# Changing an antibody Fv against a HicA family toxin

The target was a type II toxin-antitoxin system HicA family toxin from Bacteroidota.

Target sequence: MFKYTKHSLKKIEALLEAQGYKVRYEKGSFQSGYCIVENRKIAVINRFFDTEGRINTLLEILGTIEVDETQFEDPKQLKFYRDLQRMGAPEDSTEEEPTEETAEP

Starting Fv, each chain numbered sequentially (H: heavy, L: light, no prefix for target residues): VH: EVQLVESGGGLVQPGGSLRLSCAASGYTFTSSAINWVRQAPGKGLEWVGWIYAGSGRTTYAADFKRRFTFSLDTSKSTAYLQMNSLRAEDTAVYYCAKEPPVSDPLLKGLDVWGQGTLVTVSS VL: DIQMTQSPSSLSASVGDRVTITCSASQDIDDRLNWYQQKPGKAPKVLIYFATTLQSGVPSRFSGSGSGTDFTLTISSLQPEDFATYYCQQDYYDVDTFGQGTKVEIK

The two are predicted to dock like this:
């Protein structure tokens, strides 16, 4: 089960980094809470967001970019990404194993 | 020409108070954070904190939270450092320094510094 | 609190020497490391930001490398105007931190 923790935040940041994105937190005001420097693969998030706000923003960014699953070198990272995708796909949902998926990054 | 000019330093007794000013010119004041950095005689740089001129939000190093307060007068493009309950170890040159505009995520670092103002805390 | 440790604390070098200064962070700071130069009686001046990006107007003999916890400033051929104290600074966390400084002196 996914939880809004600093550990989960780091795991989501790593997904974007595996796609070649640099994640930065800056003081500026952004209408969507973030911006993307497309030609540099830089995702810039409002620094003043708390952990939950940062996670939700990164999940939104992750849903807007073109993800290449072959870039996920760690099988656990690929599994985590696919588990995140299932949270939005009702017909593709499988059993929820709360301890294994939430406890093993 | 982008400039930061500190003023308000001087001699003060322990327990006293002093307000430093950082007057900014040559750029859009509300686009950047102002950082305060101090340097005791013969010592290294110590970060005090910053204030973002666009919103007034602040962050302080732990040692200063209770005694030091940042403020702004945006009509004068000026940041202030209010120092209270001063101690001998607060003796230092106090610098203000600006960050690049927050709207440019490719720039960072403290790109313009003032000349510093000396604060001496002594009986 | 994040500690930034510079090494060495001081060094003596001659004009033309290659100089290397290191900065270690007590926690991962990604690439959020800046380098500053300070001459006696003067304010510091930024040399490098984002660990490797040279500030405009800074000579190309200065370079930065590293990410995570270990960073290096290199001066490829020391010039007379480079004798100064150098500081690293992290700006990754809410509270910024400077290293203690490295003094580069004339041999």
């Amino acid at each position: 089960m996914f939880k809004y923790t600093k550990h989960s935040l780091k795991k989501i940041e790593a997904l974007l980094e595996a796609q070649g994105y640099k994640v930065r937190y800056e003081k500026g005001s952004f209408q969507s809470g973030y911006c993307i420097v497309e030609n540099r693969k830089i995702a810039v998030i409002n620094r003043f967001f708390d952990t939950e706000g940062r996670i939700n923003t990164l999940l939104e960014i992750l849903g807007t970019i073109e993800v290449d699953e072959t870039q996920f070198e760690d099988p656990k990272q690929l599994k985590f990404y696919r588990d995140l995708q299932r949270m939005g796909a009702p017909e593709d949902s499988t059993e929820e194993e709360p301890t294994e998926e939430t406890a093993e990054p | 020409e982008v400039q930061l000019v500190e003023s308000g330093g001087g001699l003060v007794q322990p327990g006293g108070s002093l307000r430093l000013s950082c007057a900014a010119s040559g750029y859009t004041f509300t686009s950047s954070a102002i950082n305060w950095v101090r340097q005791a005689p013969g010592k290294g740089l110590e970060w005090v904190g910053w204030i973002y001129a666009g919103s007034g939000r602040t962050t302080y190093a732990a040692d200063f939270k209770r005694r030091f307060t940042f403020s702004l007068d945006t009509s004068k493009s000026t940041a202030y450092l209010q120092m209270n309950s001063l101690r001998a170890e607060d003796t230092a040159v106090y610098y203000c320094a600006k960050e690049p505009p927050v709207s440019d995520p490719l720039l960072k670092g403290l790109d313009v510094w003032g000349q510093g103002t000396l604060v001496t805390v002594s009986s | 609190d994040i500690q930034m440790t510079q090494s060495p604390s001081s060094l003596s070098a001659s004009v033309g020497d290659r100089v290397t200064i290191t900065c270690s962070a007590s926690q991962d700071i990604d690439d959020r490391l800046n380098w500053y130069q300070q001459k006696p009686g003067k304010a510091p001046k930024v040399l490098i930001y984002f660990a490797t990006t040279l500030q405009s107007g800074v000579p190309s003999r200065f370079s930065g490398s590293g990410s995570g916890t270990d960073f290096t400033l290199t001066i490829s051929s020391l010039q007379p105007e480079d004798f100064a104290t150098y500081y690293c600074q992290q700006d990754y966390y809410d509270v910024d931190t400077f290293g203690q400084g490295t003094k580069v002196e004339i041999k």

All structures and outcomes here were computed rather than measured, and real binding may differ.

## 1. H:Y52D and H:P105I

The short version for H:Y52D with H:P105I was essentially no change in predicted binding. In CDR-H2, aspartate only grazed K27, where the tyrosine had packed. In CDR-H3, isoleucine lost the proline's backbone hydrogen bond to R24 but kept V44 and reached C35 and V37. Gains and losses may have cancelled, and the starting Fv remained the working design.

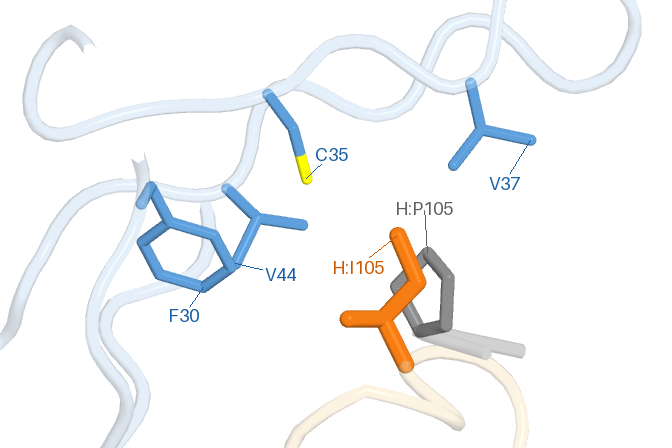
H:P105I beside F30, C35, V37 and V44, with the old side chain gray, the new one orange and target residues blue. Only one of the repeated predictions is pictured each time, with dashes for its possible hydrogen bonds; the text follows the consensus of the predictions, so the two can differ.

## 2. H:L106K and L:F50M

The H:L106K, L:F50M variant fell far short of the working design in predicted binding. H:L106 had rested against R40, and L:F50 in CDR-L2 against R24. No reliable pose emerged, but lysine may have been repelled by R40, and methionine lacked a flat face for R24.

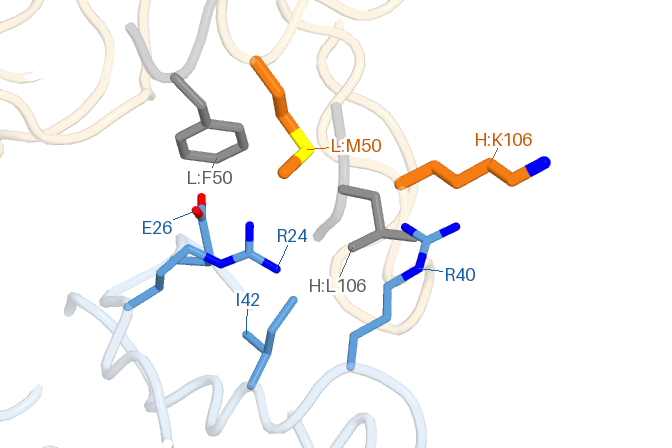
L:F50M and H:L106K with R24, E26, R40 and I42.

## 3. H:Y52Q and L:R32E

With H:Y52Q and L:R32E, affinity was expected to fall sharply. H:Y52 had leaned on K27, while L:R32 in CDR-L1 had formed a salt bridge with E26. The new contacts were uncertain, though reversing that charge plausibly set two acids against each other.

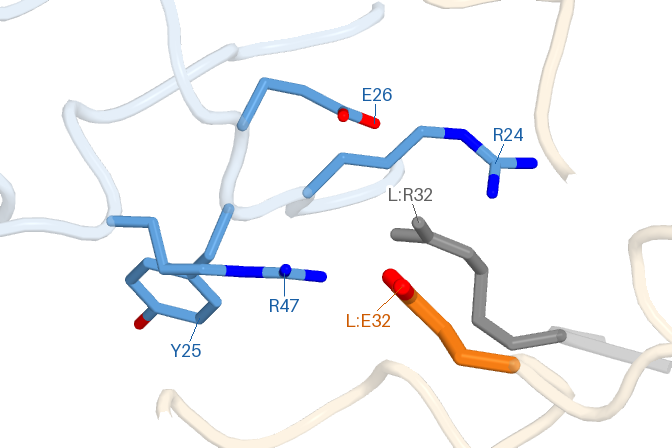
L:R32E with R24, Y25, E26 and R47.

## 4. H:P105Q

For H:P105Q alone, the computed verdict was much worse binding. Proline had contacted R24 and V44, whereas the glutamine variant could not be placed confidently. Since isoleucine had been tolerated in variant 1, I suspected the polar amide on a hydrophobic patch more than the loss of proline's rigidity.

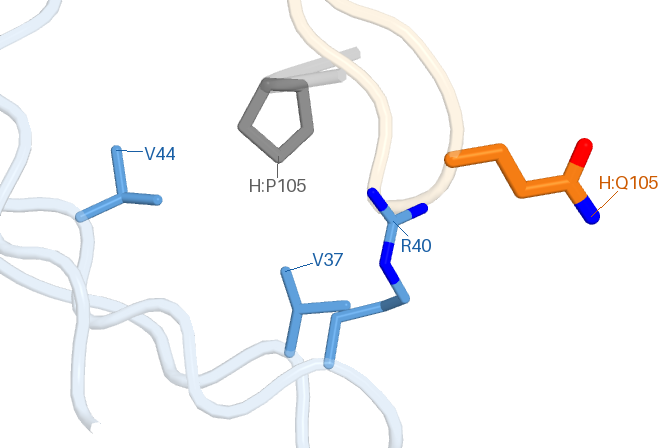
H:P105Q laid onto the earlier pose, near V37, R40 and V44.

## 5. H:A53P and H:S55N

The H:A53P, H:S55N variant outperformed the working design in predicted binding, and both changes were carried forward. Neither CDR-H2 position had touched the target steadily. H:N55 now lay against F48, while H:P53 still made no steady contact and may have stiffened the loop. Elsewhere, R47 gained a salt bridge with L:D94 and lost its backbone hydrogen bond with L:D91. Neither change could be credited separately.

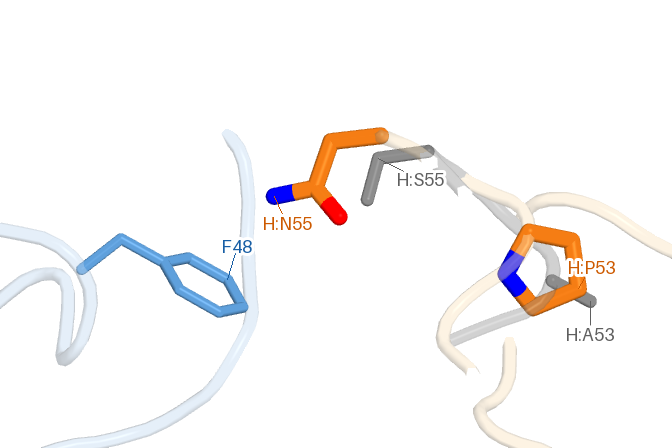
H:S55N and H:A53P with F48.

## 6. L:R32H and L:F50E

A binder carrying L:R32H and L:F50E was predicted to lose much of its affinity. The original residues had paired with E26 and packed against R24, respectively, and no convincing arrangement replaced them. Mostly neutral histidine was probably a poor partner for E26, and any attraction between glutamate and R24 apparently failed to compensate.

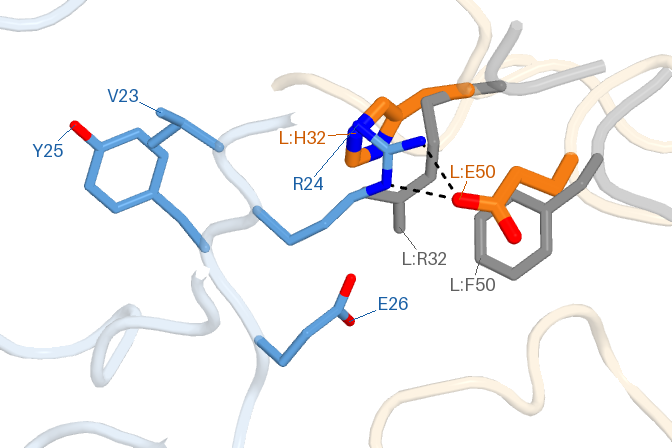
L:R32H and L:F50E with V23, R24, Y25 and E26.

## 7. H:Y52F and H:D104E

In brief, H:Y52F with H:D104E was predicted to give far weaker binding. H:Y52 had by now been touching both K27 and F48, whereas H:D104 in CDR-H3 had no steady partner. The variant gave no dependable pose, and the old contacts did not explain why such conservative changes cost so much.

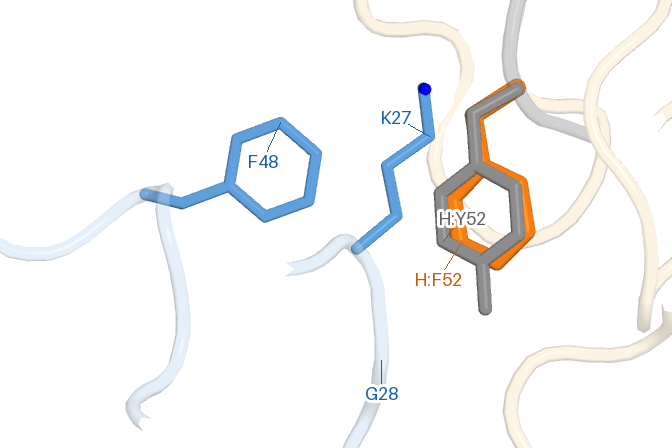
H:Y52F superimposed on the earlier pose, with K27, G28 and F48.

## 8. L:D31I and L:D94T

Modelled binding of the L:D31I, L:D94T variant badly underperformed the working design. L:D31 in CDR-L1 had formed salt bridges with K22 and R24, and L:D94 in CDR-L3 with R47. The new geometry was unresolved, but neither replacement carried a charge to match those basic residues.

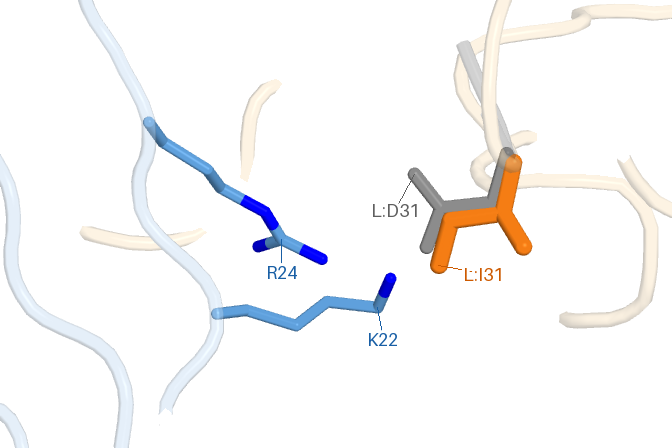
L:D31I overlaid on the earlier pose, beside K22 and R24.

## 9. L:D31Q and L:D94E

Given L:D31Q and L:D94E, affinity was expected to drop steeply. Again, no trustworthy complex appeared. Glutamate preserved the charge that had faced R47, so I leaned toward blaming the loss of the acid at K22 and R24, although glutamate's extra length could also have mattered.

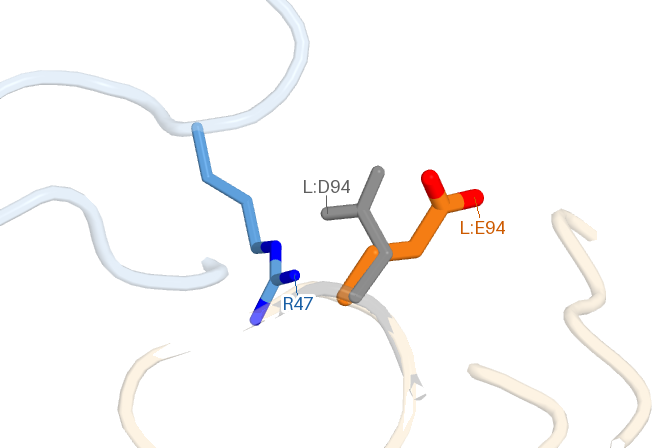
L:D94E placed on the earlier pose, beside R47.

## 10. L:D31I and L:R32V

The upshot for L:D31I with L:R32V was much poorer predicted binding. These neighbours had complemented K22, R24 and E26 charge for charge. The variant's placement was doubtful, but hydrophobic side chains there would presumably have excluded water from the target's charges without offering them partners.

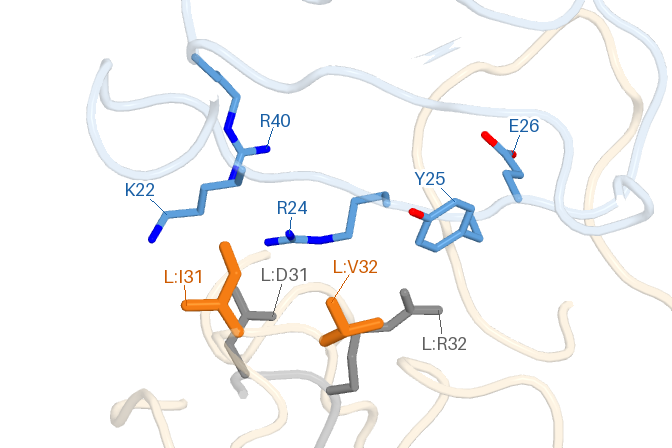
L:D31I and L:R32V with K22, R24, Y25, E26 and R40.

## 11. H:L106I and L:R32K

The H:L106I, L:R32K variant trailed far behind the working design in computed binding. H:L106 had only brushed R24, R40 and I42, while L:R32 had held E26. Keeping the positive charge did not preserve a credible pose. Arginine's reach and broad guanidinium group may have mattered, or isoleucine's β-branch may have disturbed CDR-H3.

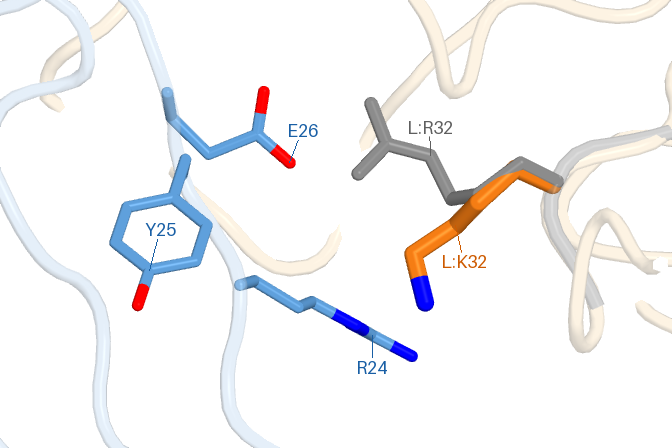
L:R32K laid over the earlier pose, with R24, Y25 and E26.

## 12. H:E99D and H:L106I

With H:E99D and H:L106I in place, predicted affinity fell heavily. H:E99 in CDR-H3 had made a salt bridge with K27, which the shorter aspartate might not have reached. There was no firm pose to check, and H:L106I, shared with variant 11, remained a suspect despite the leucine's light contacts.

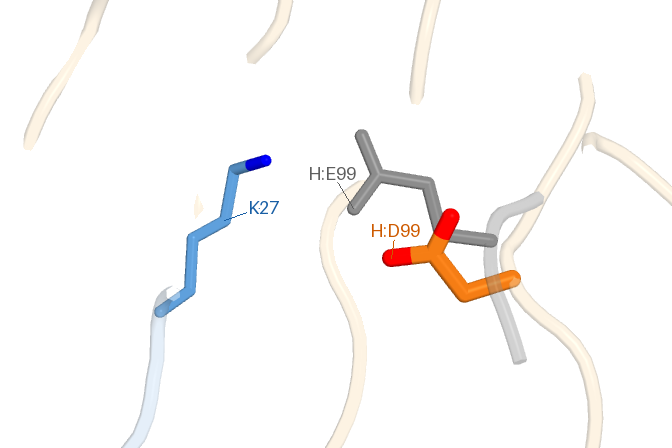
H:E99D mapped onto the earlier pose, beside K27.

## 13. H:W50Y and L:R32F

The short version for H:W50Y with L:R32F was far worse modelled binding. H:W50 in CDR-H2 had packed against K27 and F48, and L:R32 had paired with E26. New contacts could not be assigned, but a smaller ring and a missing salt bridge were both plausible causes.

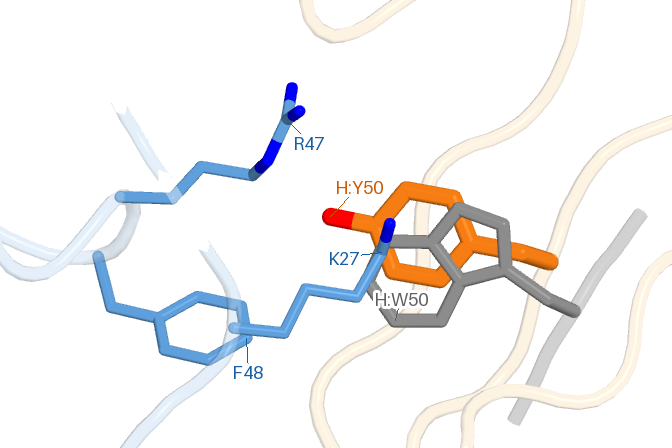
H:W50Y with K27, R47 and F48.

## 14. H:L106P and L:D31S

The H:L106P, L:D31S variant greatly underperformed the working design in predicted binding. Serine removed the charge facing K22 and R24, and proline replaced a loosely engaged leucine, perhaps bending CDR-H3. The binding mode was unclear, and either change could have been responsible.

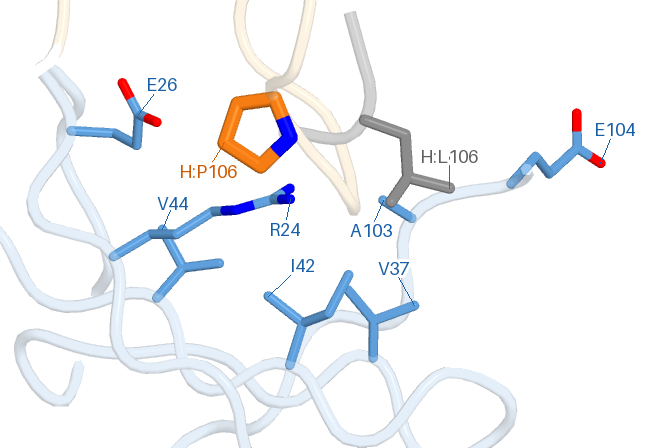
H:L106P set on the earlier pose, with target residues including R24, V37, I42 and V44.

## 15. H:P105L and H:D111N

Once the binder carried H:P105L and H:D111N, its expected affinity rose, and both changes joined the working design. Where proline had been touching only V44, leucine covered F30, V37 and V44. H:V102 also gained packing against E26 and F30, and H:E99 against K27. Neither H:D111 nor H:N111 contacted the target steadily. Better filling of the hydrophobic patch would fit the earlier isoleucine and glutamine results, although an indirect contribution from H:D111N could not be excluded.

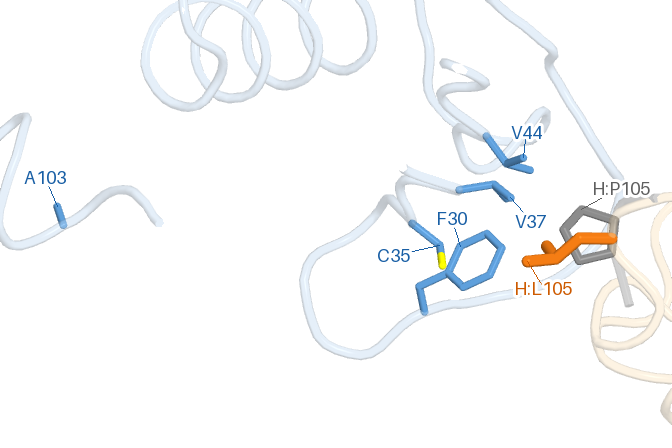
H:P105L with target residues including F30, C35, V37 and V44.

## 16. H:K108G

The verdict on H:K108G was better predicted binding, and the change was kept. This CDR-H3 lysine had packed against E26 and formed a salt bridge with it, but had also sat near the positive K27. Glycine made no steady contact, while L:R32 kept E26 and gained a hydrogen bond to the Y25 backbone. Relief of repulsion or crowding apparently outweighed losing a bridge to an acid that already had a partner.

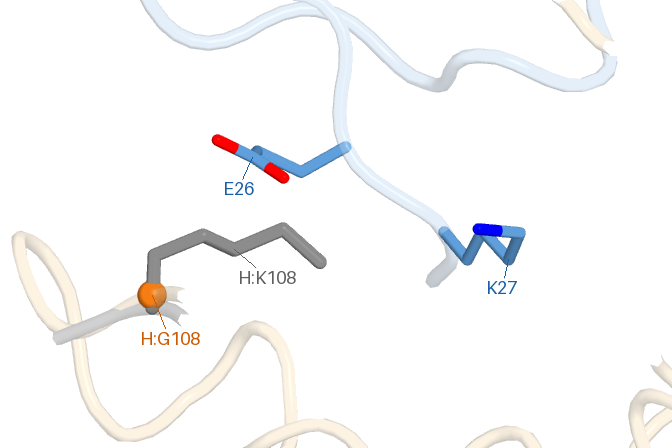
H:K108G with E26 and K27.

## The final design and what the target favored

The best design combined H:A53P, H:S55N, H:P105L, H:K108G and H:D111N. Its predicted binding was far better than that of the starting Fv, with moderate confidence in the modelled interface.

Final sequence: VH: EVQLVESGGGLVQPGGSLRLSCAASGYTFTSSAINWVRQAPGKGLEWVGWIYPGNGRTTYAADFKRRFTFSLDTSKSTAYLQMNSLRAEDTAVYYCAKEPPVSDLLLGGLNVWGQGTLVTVSS VL: DIQMTQSPSSLSASVGDRVTITCSASQDIDDRLNWYQQKPGKAPKVLIYFATTLQSGVPSRFSGSGSGTDFTLTISSLQPEDFATYYCQQDYYDVDTFGQGTKVEIK

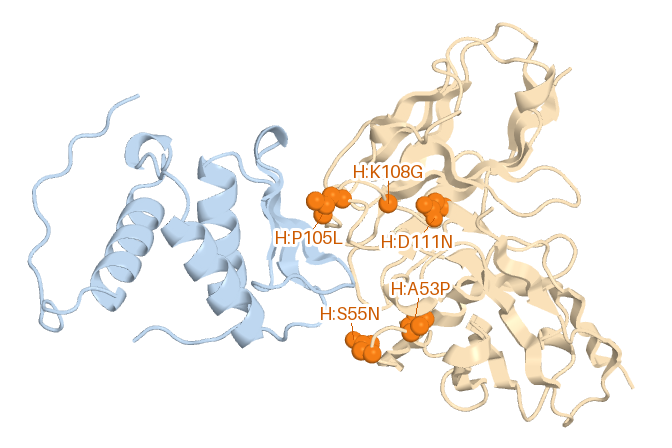
The whole final complex, with the target pale blue, the binder pale orange and side chains that differ from the start as orange spheres.

The predictions favored matched charges along the target's K22 to K27 stretch: aspartate at L:D31 for K22 and R24, arginine at L:R32 for E26, and glutamate at H:E99 for K27. Aromatic rings flanked these pairs, with L:F50 against R24, and H:W50 and H:Y52 against K27 and F48, the latter also met by H:N55. These positions were only changed alongside others, so their individual requirements remained inferences.

In CDR-H3, the predictions favored an aliphatic side chain such as H:L105 on the F30, V37 and V44 patch, the retained H:L106 against V37 and I42, and glycine in place of H:K108. They argued against polar glutamine on that patch, an extra positive charge beside K27, and combinations that neutralized L:D31 or replaced L:R32, even with lysine.